Reshaping a minibinder for a RelE/ParE family toxin

Our target is a bacterial type II toxin-antitoxin system toxin of the RelE/ParE family.

Target sequence: MKPLRFVGSSLDDLRSMPATVRHALGIELMTVQYGGEPRDFKPMKAVGADAYEIRYRDIHGAFRVIYVARLADAVYVLHAFQKKTQKTPKSDIDLAARRYKSIGE

Starting binder sequence: ETKIQRKFDKYMKQYLKIALGPEYDKLSEKEIKKEIKKHIKELPKDLKKGLKLFFKIELAKEALGIDDDDN

Backbone model:
Amino acid sequence: MKPLRFVGSSLDDLRSMPATVRHALGIELMTVQYGGEPRDFKPMKAVGADAYEIRYRDIHGAFRVIYVARLADAVYVLHAFQKKTQKTPKSDIDLAARRYKSIGE
Amino acid sequence: ETKIQRKFDKYMKQYLKIALGPEYDKLSEKEIKKEIKKHIKELPKDLKKGLKLFFKIELAKEALGIDDDDN
Repeated sequence: MKPLRFVGSSLDDLRSMPATVRHALGIELMTVQYGGEPRDFKPMKAVGADAYEIRYRDIHGAFRVIYVARLADAVYVLHAFQKKTQKTPKSDIDLAARRYKSIGE
Repeated sequence: ETKIQRKFDKYMKQYLKIALGPEYDKLSEKEIKKEIKKHIKELPKDLKKGLKLFFKIELAKEALGIDDDDN
């Protein structure tokens, strides 16, 4: 089971979400730390070859967490945000891609 | 205060920092331990099984003298 490492403001962004969202995403991240798969996730190739996105939706809306789990030392949380449109905004993809590159440095 | 107990507390504290949000920062160590016990009960069944298995393996490694602390 690997620790979480939060890149940039990703922890604070996640902690600002509604309580039910934080609890659900926390459980999904713990699942990834254990080596399991989230209930709903997809590859995020625009961010990086080994990047994925946890997908969660409830009464508060649609929420996303972009992460990397392949590295042996940690699960890296790159970006957490509320999705306001059906497509993930380019600004969120670009931010996650910049943070993805920073974990290799 | 075993190595395994410290690892478990570390992971549960990371979870609580997320789940409780900024309110976590106001909690004493005693209150944090109380919240850990409460939230373990609320974890999904599959996650509880995985955590139990993970820490059972770590305990067996410790009993056999196998050290796997690269994470």

Everything we say here about structures and binding comes from computed predictions, not from measurements.

We begin with two mutations in the binder, Tyr11→Leu in its first helix and Leu47→Phe in its fourth. Tyr11 lies along the target's Met1, Lys2 and Pro3 and hydrogen-bonds to the Met1 backbone, while Leu47 rests against the target's Met30. The pair is computed to be favorable, and this design becomes our baseline, the one to beat. Leu11 gives up the hydrogen bond but touches both Met1 and Met30, and Phe47 spreads across Ile27, Met30 and Tyr34. The binder's Gln14 and Tyr15 also gain hydrogen bonds to the target's Gln33 and His23. Fuller coverage of the greasy helical face around Met30 probably helps, though we cannot divide the credit between the mutations.

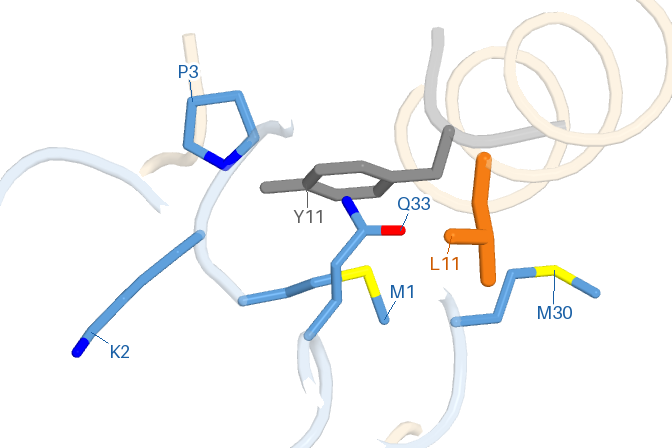
Tyr11→Leu near the target's Met1, Lys2, Pro3, Met30 and Gln33, with the old side chain gray, the new one orange and the target's residues blue. The close-ups each come from a single predicted structure, whose polar contacts are dashed; only those that persist from model to model count as bonds in the text.

Round two combines Leu43→Tyr, in a binder loop touching the target's Ile27, with Phe47→Leu, which removes the ring covering Ile27, Met30 and Tyr34. Predicted binding is about the same, so the baseline stays. The binder settles in a different position, with Tyr43 against His23 and Leu47 reaching Ile27 and Met30 but not Tyr34. New contacts around His23 may offset what is lost.

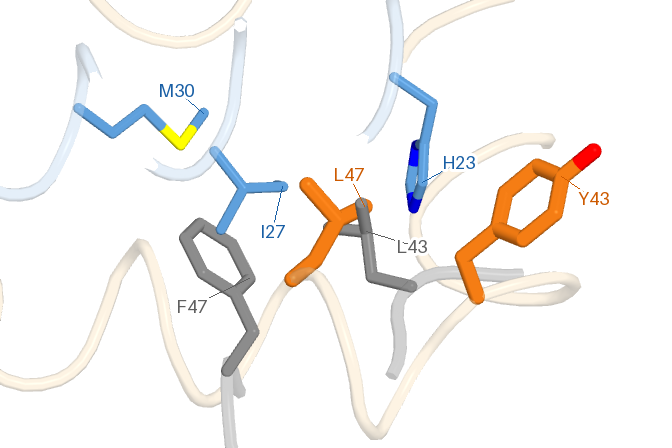
Phe47→Leu and Leu43→Tyr beside the target's His23, Ile27 and Met30, with the old binder laid onto the new pose.

In round three we have Tyr15→His and Leu51→Glu. The binder's Tyr15 hydrogen-bonds to the target's His23 and lies over Gly26, Ile27 and Met30, and Leu51 touches the target's Tyr34. This variant is expected to be a weaker binder, and we set it aside. His15 keeps only Met30, and Glu51 finds no lasting partner. Both mutations replace nonpolar surface with something more polar, which plausibly suits this hydrophobic face poorly, but either could be responsible.

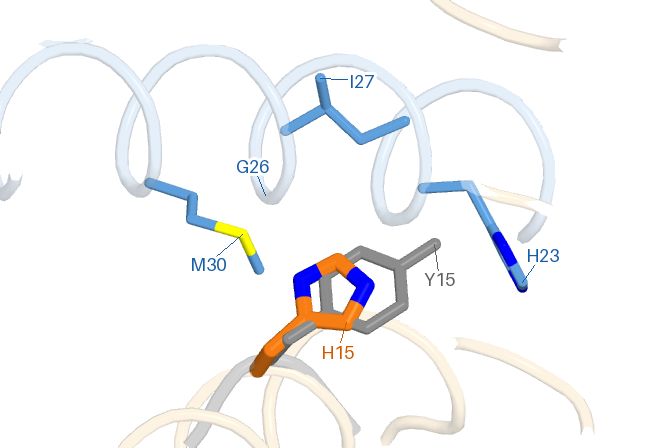
Tyr15→His with the target's His23, Gly26, Ile27 and Met30.

Next come Gln5→Glu, at a first-helix position with no persistent hold on the target, and Leu43→His, replacing the loop leucine that touches Ile27. The result is expected to be a stronger binder, and both mutations enter the baseline. Glu5 still has no regular partner, while His43 sits against the target's His23, which the binder's Tyr15 now leans on too. Pairing the two rings may help, but Tyr43 reached the same residue without a net gain, and an indirect effect of Glu5 remains possible.

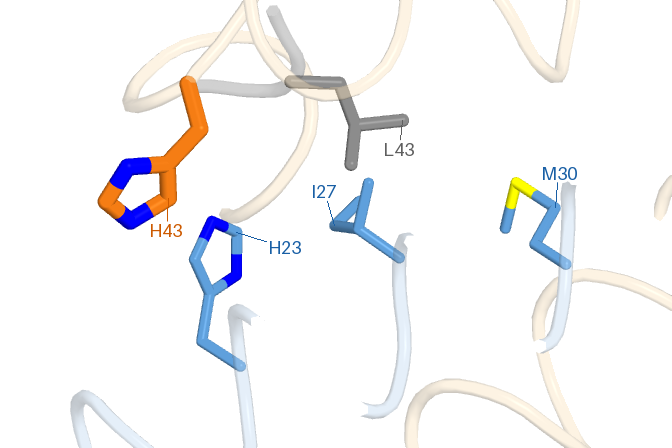
Leu43→His with the target's His23, Ile27 and Met30.

Round five changes two first-helix residues, Leu11→Phe and Ile18→Tyr. The binder's Leu11 touches the target's Met1, Met30 and Tyr34. Ile18 nestles among the target's Phe6, Leu14, Arg22 and Gly26, with its backbone hydrogen-bonded to Arg22. The combination is computed to be strongly unfavorable and is dropped. The prediction yields no trustworthy placement of the binder, so we have no new contacts to read. Two large rings may be more than these sites can comfortably hold.

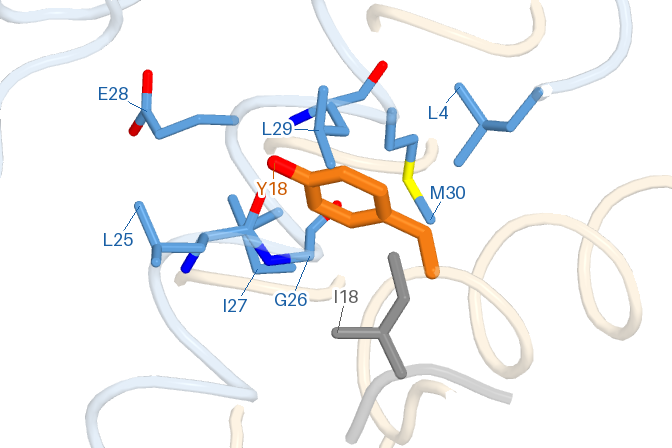
Ile18→Tyr near the target's Leu4, Gly26, Leu29 and Met30, with the variant laid onto the earlier design's pose.

Round six pairs Ile18→Asp, in that same hollow by the target's Phe6 and Leu14, with Phe54→Tyr, where the binder's fourth helix meets the target's Tyr34. We get a design expected to be a much weaker binder, and the baseline holds. Again, the way it docks is too uncertain to interpret. Burying a carboxylate among nonpolar side chains is usually costly, which makes Asp18 the natural suspect, although the added hydroxyl at 54 is not cleared.

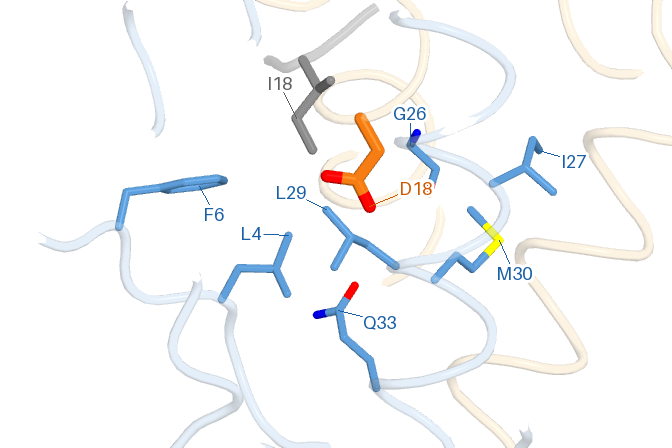
Ile18→Asp near the target's Leu4, Phe6, Gly26 and Leu29, with the variant laid onto the earlier design's pose.

In round seven the mutations are Lys17→Gln and Leu53→Ile. The binder's Lys17 touches the target's Leu11 and hydrogen-bonds through its backbone to Arg15, while Leu53 only grazes Thr31, Tyr34 and Gly36. Together they are computed to be neutral, and neither is kept. Gln17 loses the leucine contact but keeps the backbone bond, which needs no particular side chain. Ile53 now meets Tyr34, with no evident net benefit.

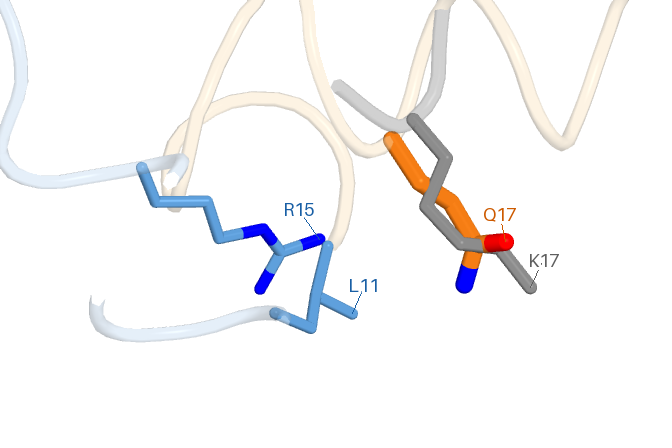
Lys17→Gln with the target's Leu11 and Arg15.

Round eight makes a single mutation, Gly50→Pro, in the fourth helix, where the glycine scarcely reaches the target's Met30 and Thr31. The mutation is computed to be favorable, and Pro50 joins the baseline. Its ring sits against Ile27 and Met30, and the binder's Asn71 picks up a contact with the target's Pro3. Proline often disrupts helices, but here it probably fills space that glycine leaves empty over the hydrophobic face, and it may also stiffen the backbone.

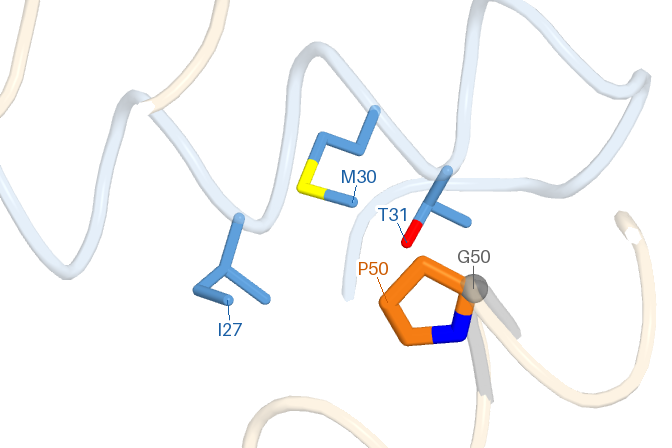
Gly50→Pro with the target's Ile27, Met30 and Thr31.

One residue away, we try Lys49→Tyr. This lysine lies against the target's Thr31 and hydrogen-bonds to the backbone of Glu37. Predicted binding hardly moves, so we keep the lysine. Tyr49 retains Thr31 without the hydrogen bond, and the binder's Pro50 loses touch with Ile27. The lysine's bond may be worth little, or the ring's broader surface may compensate for it.

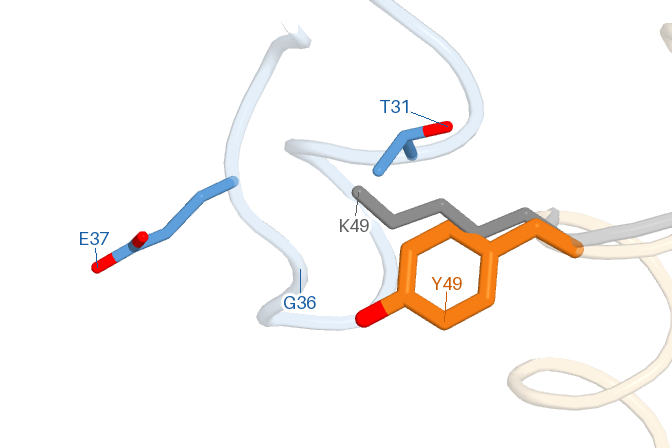
Lys49→Tyr with the target's Thr31, Gly36 and Glu37.

Round ten takes Leu53→Ile on its own, where the leucine skims the target's Thr31, Tyr34 and Gly36. The design is expected to be neither a stronger nor a weaker binder, and the baseline is unchanged. Ile53 again reaches Tyr34, while the binder's Asp68 loses its hydrogen bond to the target's Met1 backbone. An added contact, we see, need not bring a better prediction.

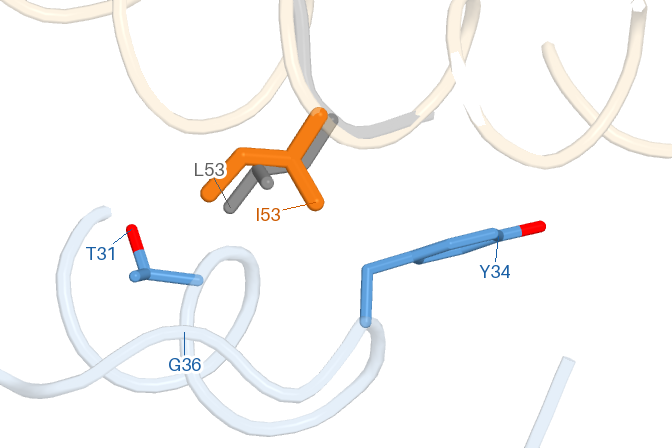
Leu53→Ile with the target's Thr31, Tyr34 and Gly36.

We move to the binder's second helix for Asp25→Gln, where the aspartate forms a salt bridge with the target's Arg15. This is computed to be neutral, and Asp25 stays. Glutamine still hydrogen-bonds to the arginine, so a polar partner seems sufficient here, even without a charge.

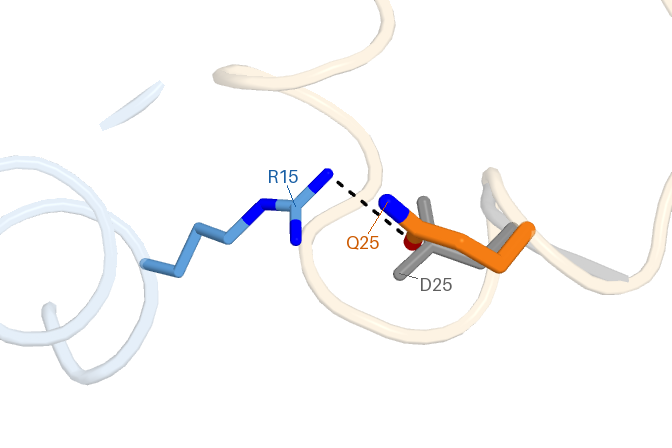
Asp25→Gln with the target's Arg15.

Round twelve brings Phe47→Leu together with Leu53→Met. In the current baseline, Phe47 covers the target's His23, Ile27 and Met30, and Leu53 has only its glancing contacts around Tyr34. The pair is computed to be unfavorable, and we discard it. Leu47 no longer reaches His23, Met53 meets Tyr34, and the binder's Asp46 and Lys49 lose their contacts with Ile27 and Thr31. The smaller residue at 47 may loosen this helix's fit. But Leu47 was tolerated alongside Tyr43, so either its cost depends on its neighbors or Met53 contributes.

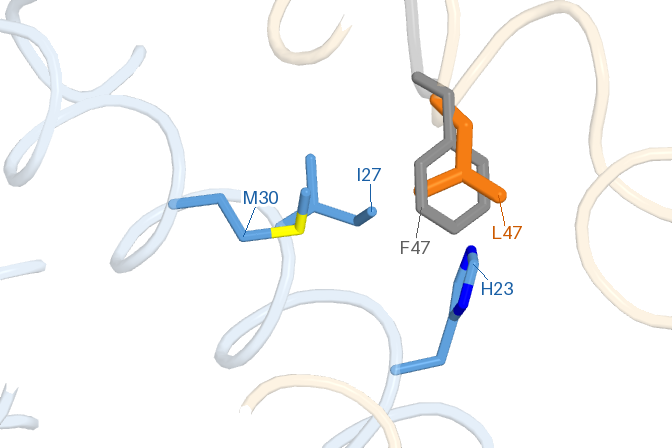
Phe47→Leu with the target's His23, Ile27 and Met30.

Now consider Ile18→Tyr with Ile57→Glu. The binder's Ile18 occupies the hollow formed by the target's Phe6, Leu14, Arg22 and Gly26, and Ile57 rests against Tyr34. A much weaker binder is expected, and the baseline stands. Tyr18 keeps most of the old contacts and adds Leu4, while Glu57 stays by Tyr34 and hydrogen-bonds to the Met1 backbone. A few contacts disappear elsewhere, including the binder's Tyr15 with Ile27, but these hardly explain so large a drop. Crowding at 18 would fit both designs containing this tyrosine, though the new charge at 57 could also matter.

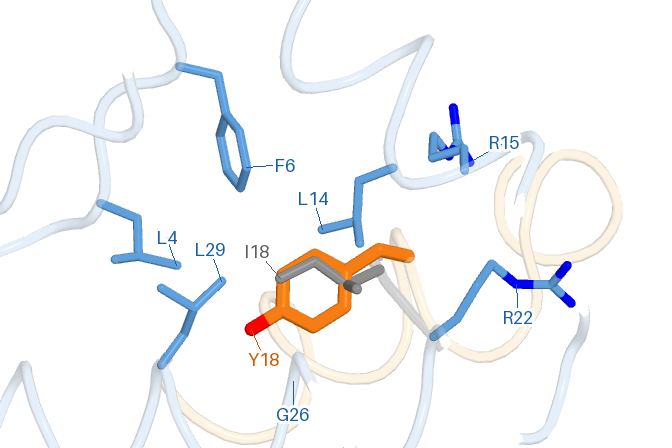
Ile18→Tyr with the target's Leu4, Phe6, Leu14, Arg22 and Gly26.

Round fourteen combines Ala19→Val and Asp46→Arg. The binder's Ala19 hydrogen-bonds through its backbone to the target's Arg22, and Asp46 hydrogen-bonds to His23 while touching Ile27. These mutations are computed to be unfavorable and go no further. Both positions keep their partners, and Val19 adds His23. Along the binder's first helix, however, Gln14 loses its bond to Gln33, Tyr15 no longer leans on His23, and Ile18 leaves Gly26. Extra bulk around His23, from either mutation, may be nudging that helix out of place.

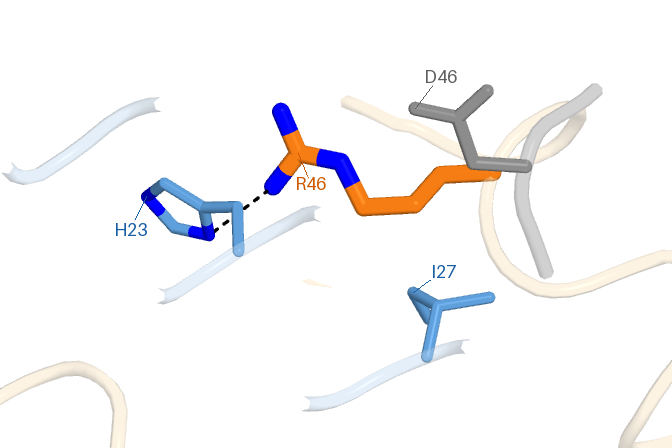
Asp46→Arg with the target's His23 and Ile27.

We return to the first helix with Lys17→Arg, where the lysine's backbone hydrogen-bonds to the target's Arg15. The computed effect is negligible, and lysine remains. Arg17 preserves that bond and touches the target's Leu11, but brings its positive charge close to Arg15. Those effects may cancel, or, as glutamine also suggested, the side chain may simply matter little.

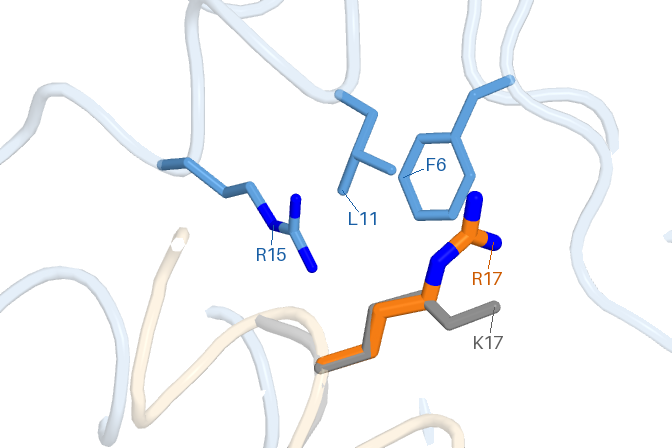
Lys17→Arg with the target's Phe6, Leu11 and Arg15.

Round sixteen is Pro22→Ser, in the second helix, where the proline lies against the target's Arg15. The variant is expected to bind about as well as the baseline, which we retain. Serine only brushes the arginine, suggesting that the proline's contact contributes little.

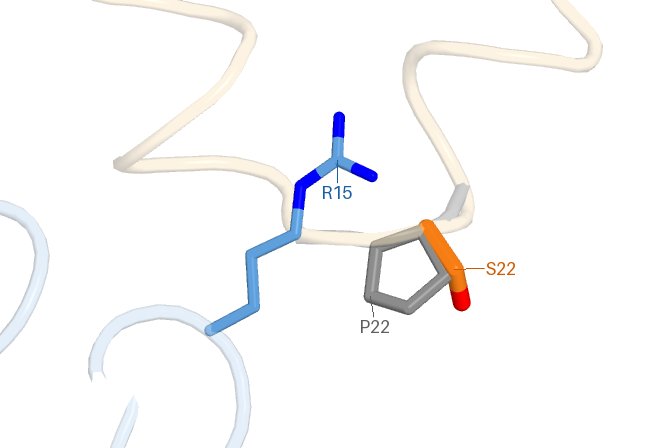
Pro22→Ser with the target's Arg15.

In round seventeen we have Ala19→Glu and Phe54→Glu. Ala19 supplies its backbone hydrogen bond to the target's Arg22, and Phe54 sits against Tyr34. The computed outcome is strongly unfavorable, so neither is carried forward. Glu19 keeps the backbone bond, but Glu54 has no stable partner. The binder moves on the target, and its Lys10, Asp46 and Lys49 lose contacts with Met1, His23 and Thr31. Losing the aromatic contact with Tyr34 is a plausible cause, though this pair alone cannot establish it.

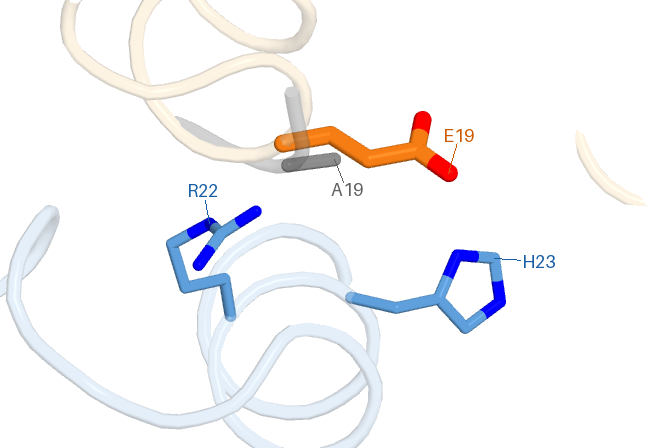
Ala19→Glu with the target's Arg22 and His23.

Round eighteen combines Leu51→Phe and Asn71→His. Leu51 is just within reach of the target's Met30, and Asn71, at the binder's tip, touches Pro3. The pair is computed to be neutral, leaving the baseline in place. Phe51 makes firmer contact with Met30, while His71 has no consistent partner. The gain and loss may balance, or both may be minor.

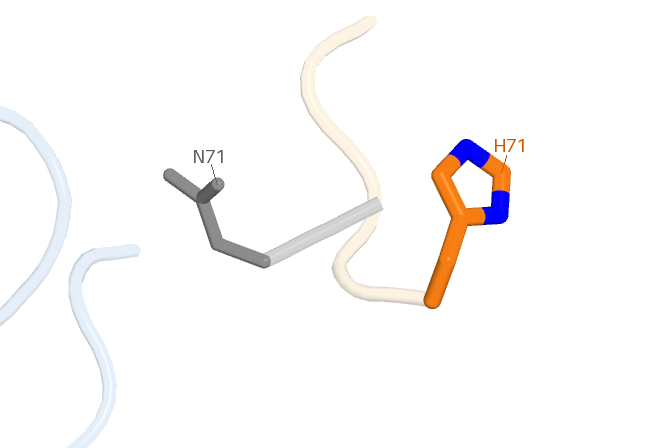
Asn71→His, with the old binder laid onto the new pose and no target residue close enough to be drawn.

Round nineteen takes Phe54→Glu by itself, replacing the ring that rests against the target's Tyr34. This design is expected to be a far weaker binder, and we keep Phe54. Glu54 still touches Tyr34, but the binder's Glu58 loses both its hydrogen bond and its close contact with that tyrosine, and Asp68 loses its bond to Met1. The phenylalanine probably provides a nonpolar seat for Tyr34 that supports these neighboring interactions. This mutation alone could account for the drop in round seventeen, so the effect of Glu19 remains unknown.

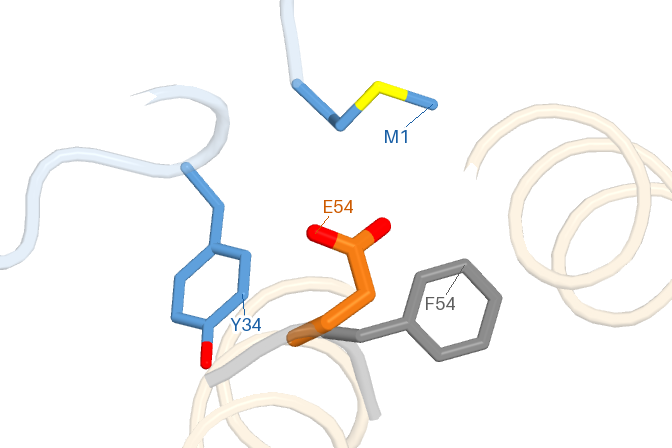
Phe54→Glu with the target's Met1 and Tyr34.

The best design overall is therefore the baseline from round eight, carrying Gln5→Glu, Tyr11→Leu, Leu43→His, Leu47→Phe and Gly50→Pro. It is expected to be a much stronger binder than the starting design, and its interface is predicted with confidence.

Final binder sequence: ETKIERKFDKLMKQYLKIALGPEYDKLSEKEIKKEIKKHIKEHPKDFKKPLKLFFKIELAKEALGIDDDDN

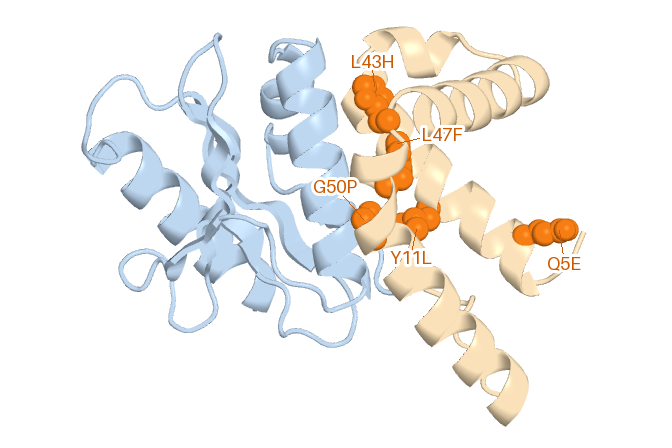
The whole final complex, with the target pale blue, the binder pale orange and the side chains that differ from the start shown as orange spheres.

So what does this target want? The predictions favor close, largely nonpolar coverage of its helical face at Ile27, Met30 and Tyr34. The binder provides this with leucine at 11, aromatic rings at 15, 47 and 54, a compact proline at 50 and isoleucine at 57. They also favor keeping the medium-sized, nonpolar Ile18 in the hollow by the target's Phe6 and Leu14. The clearest individual evidence is for Pro50 and Phe54, since the other preferences come from paired mutations.

Around that core, the favored design meets the target's His23 with His43, Asp46 and the Tyr15 hydroxyl, and keeps hydrogen bonds from Gln14 to Leu4 and Gln33, from Glu58 to Tyr34, and from its backbone to Arg15 and Arg22. Binder positions 17, 22, 25 and 49 tolerate the substitutions tried, as 53 tolerates isoleucine. The predictions argue most firmly against glutamate at 54. More tentatively, they argue against tyrosine or aspartate at 18, more polar residues at 15, 51 and 57, and added bulk at 19 and 46.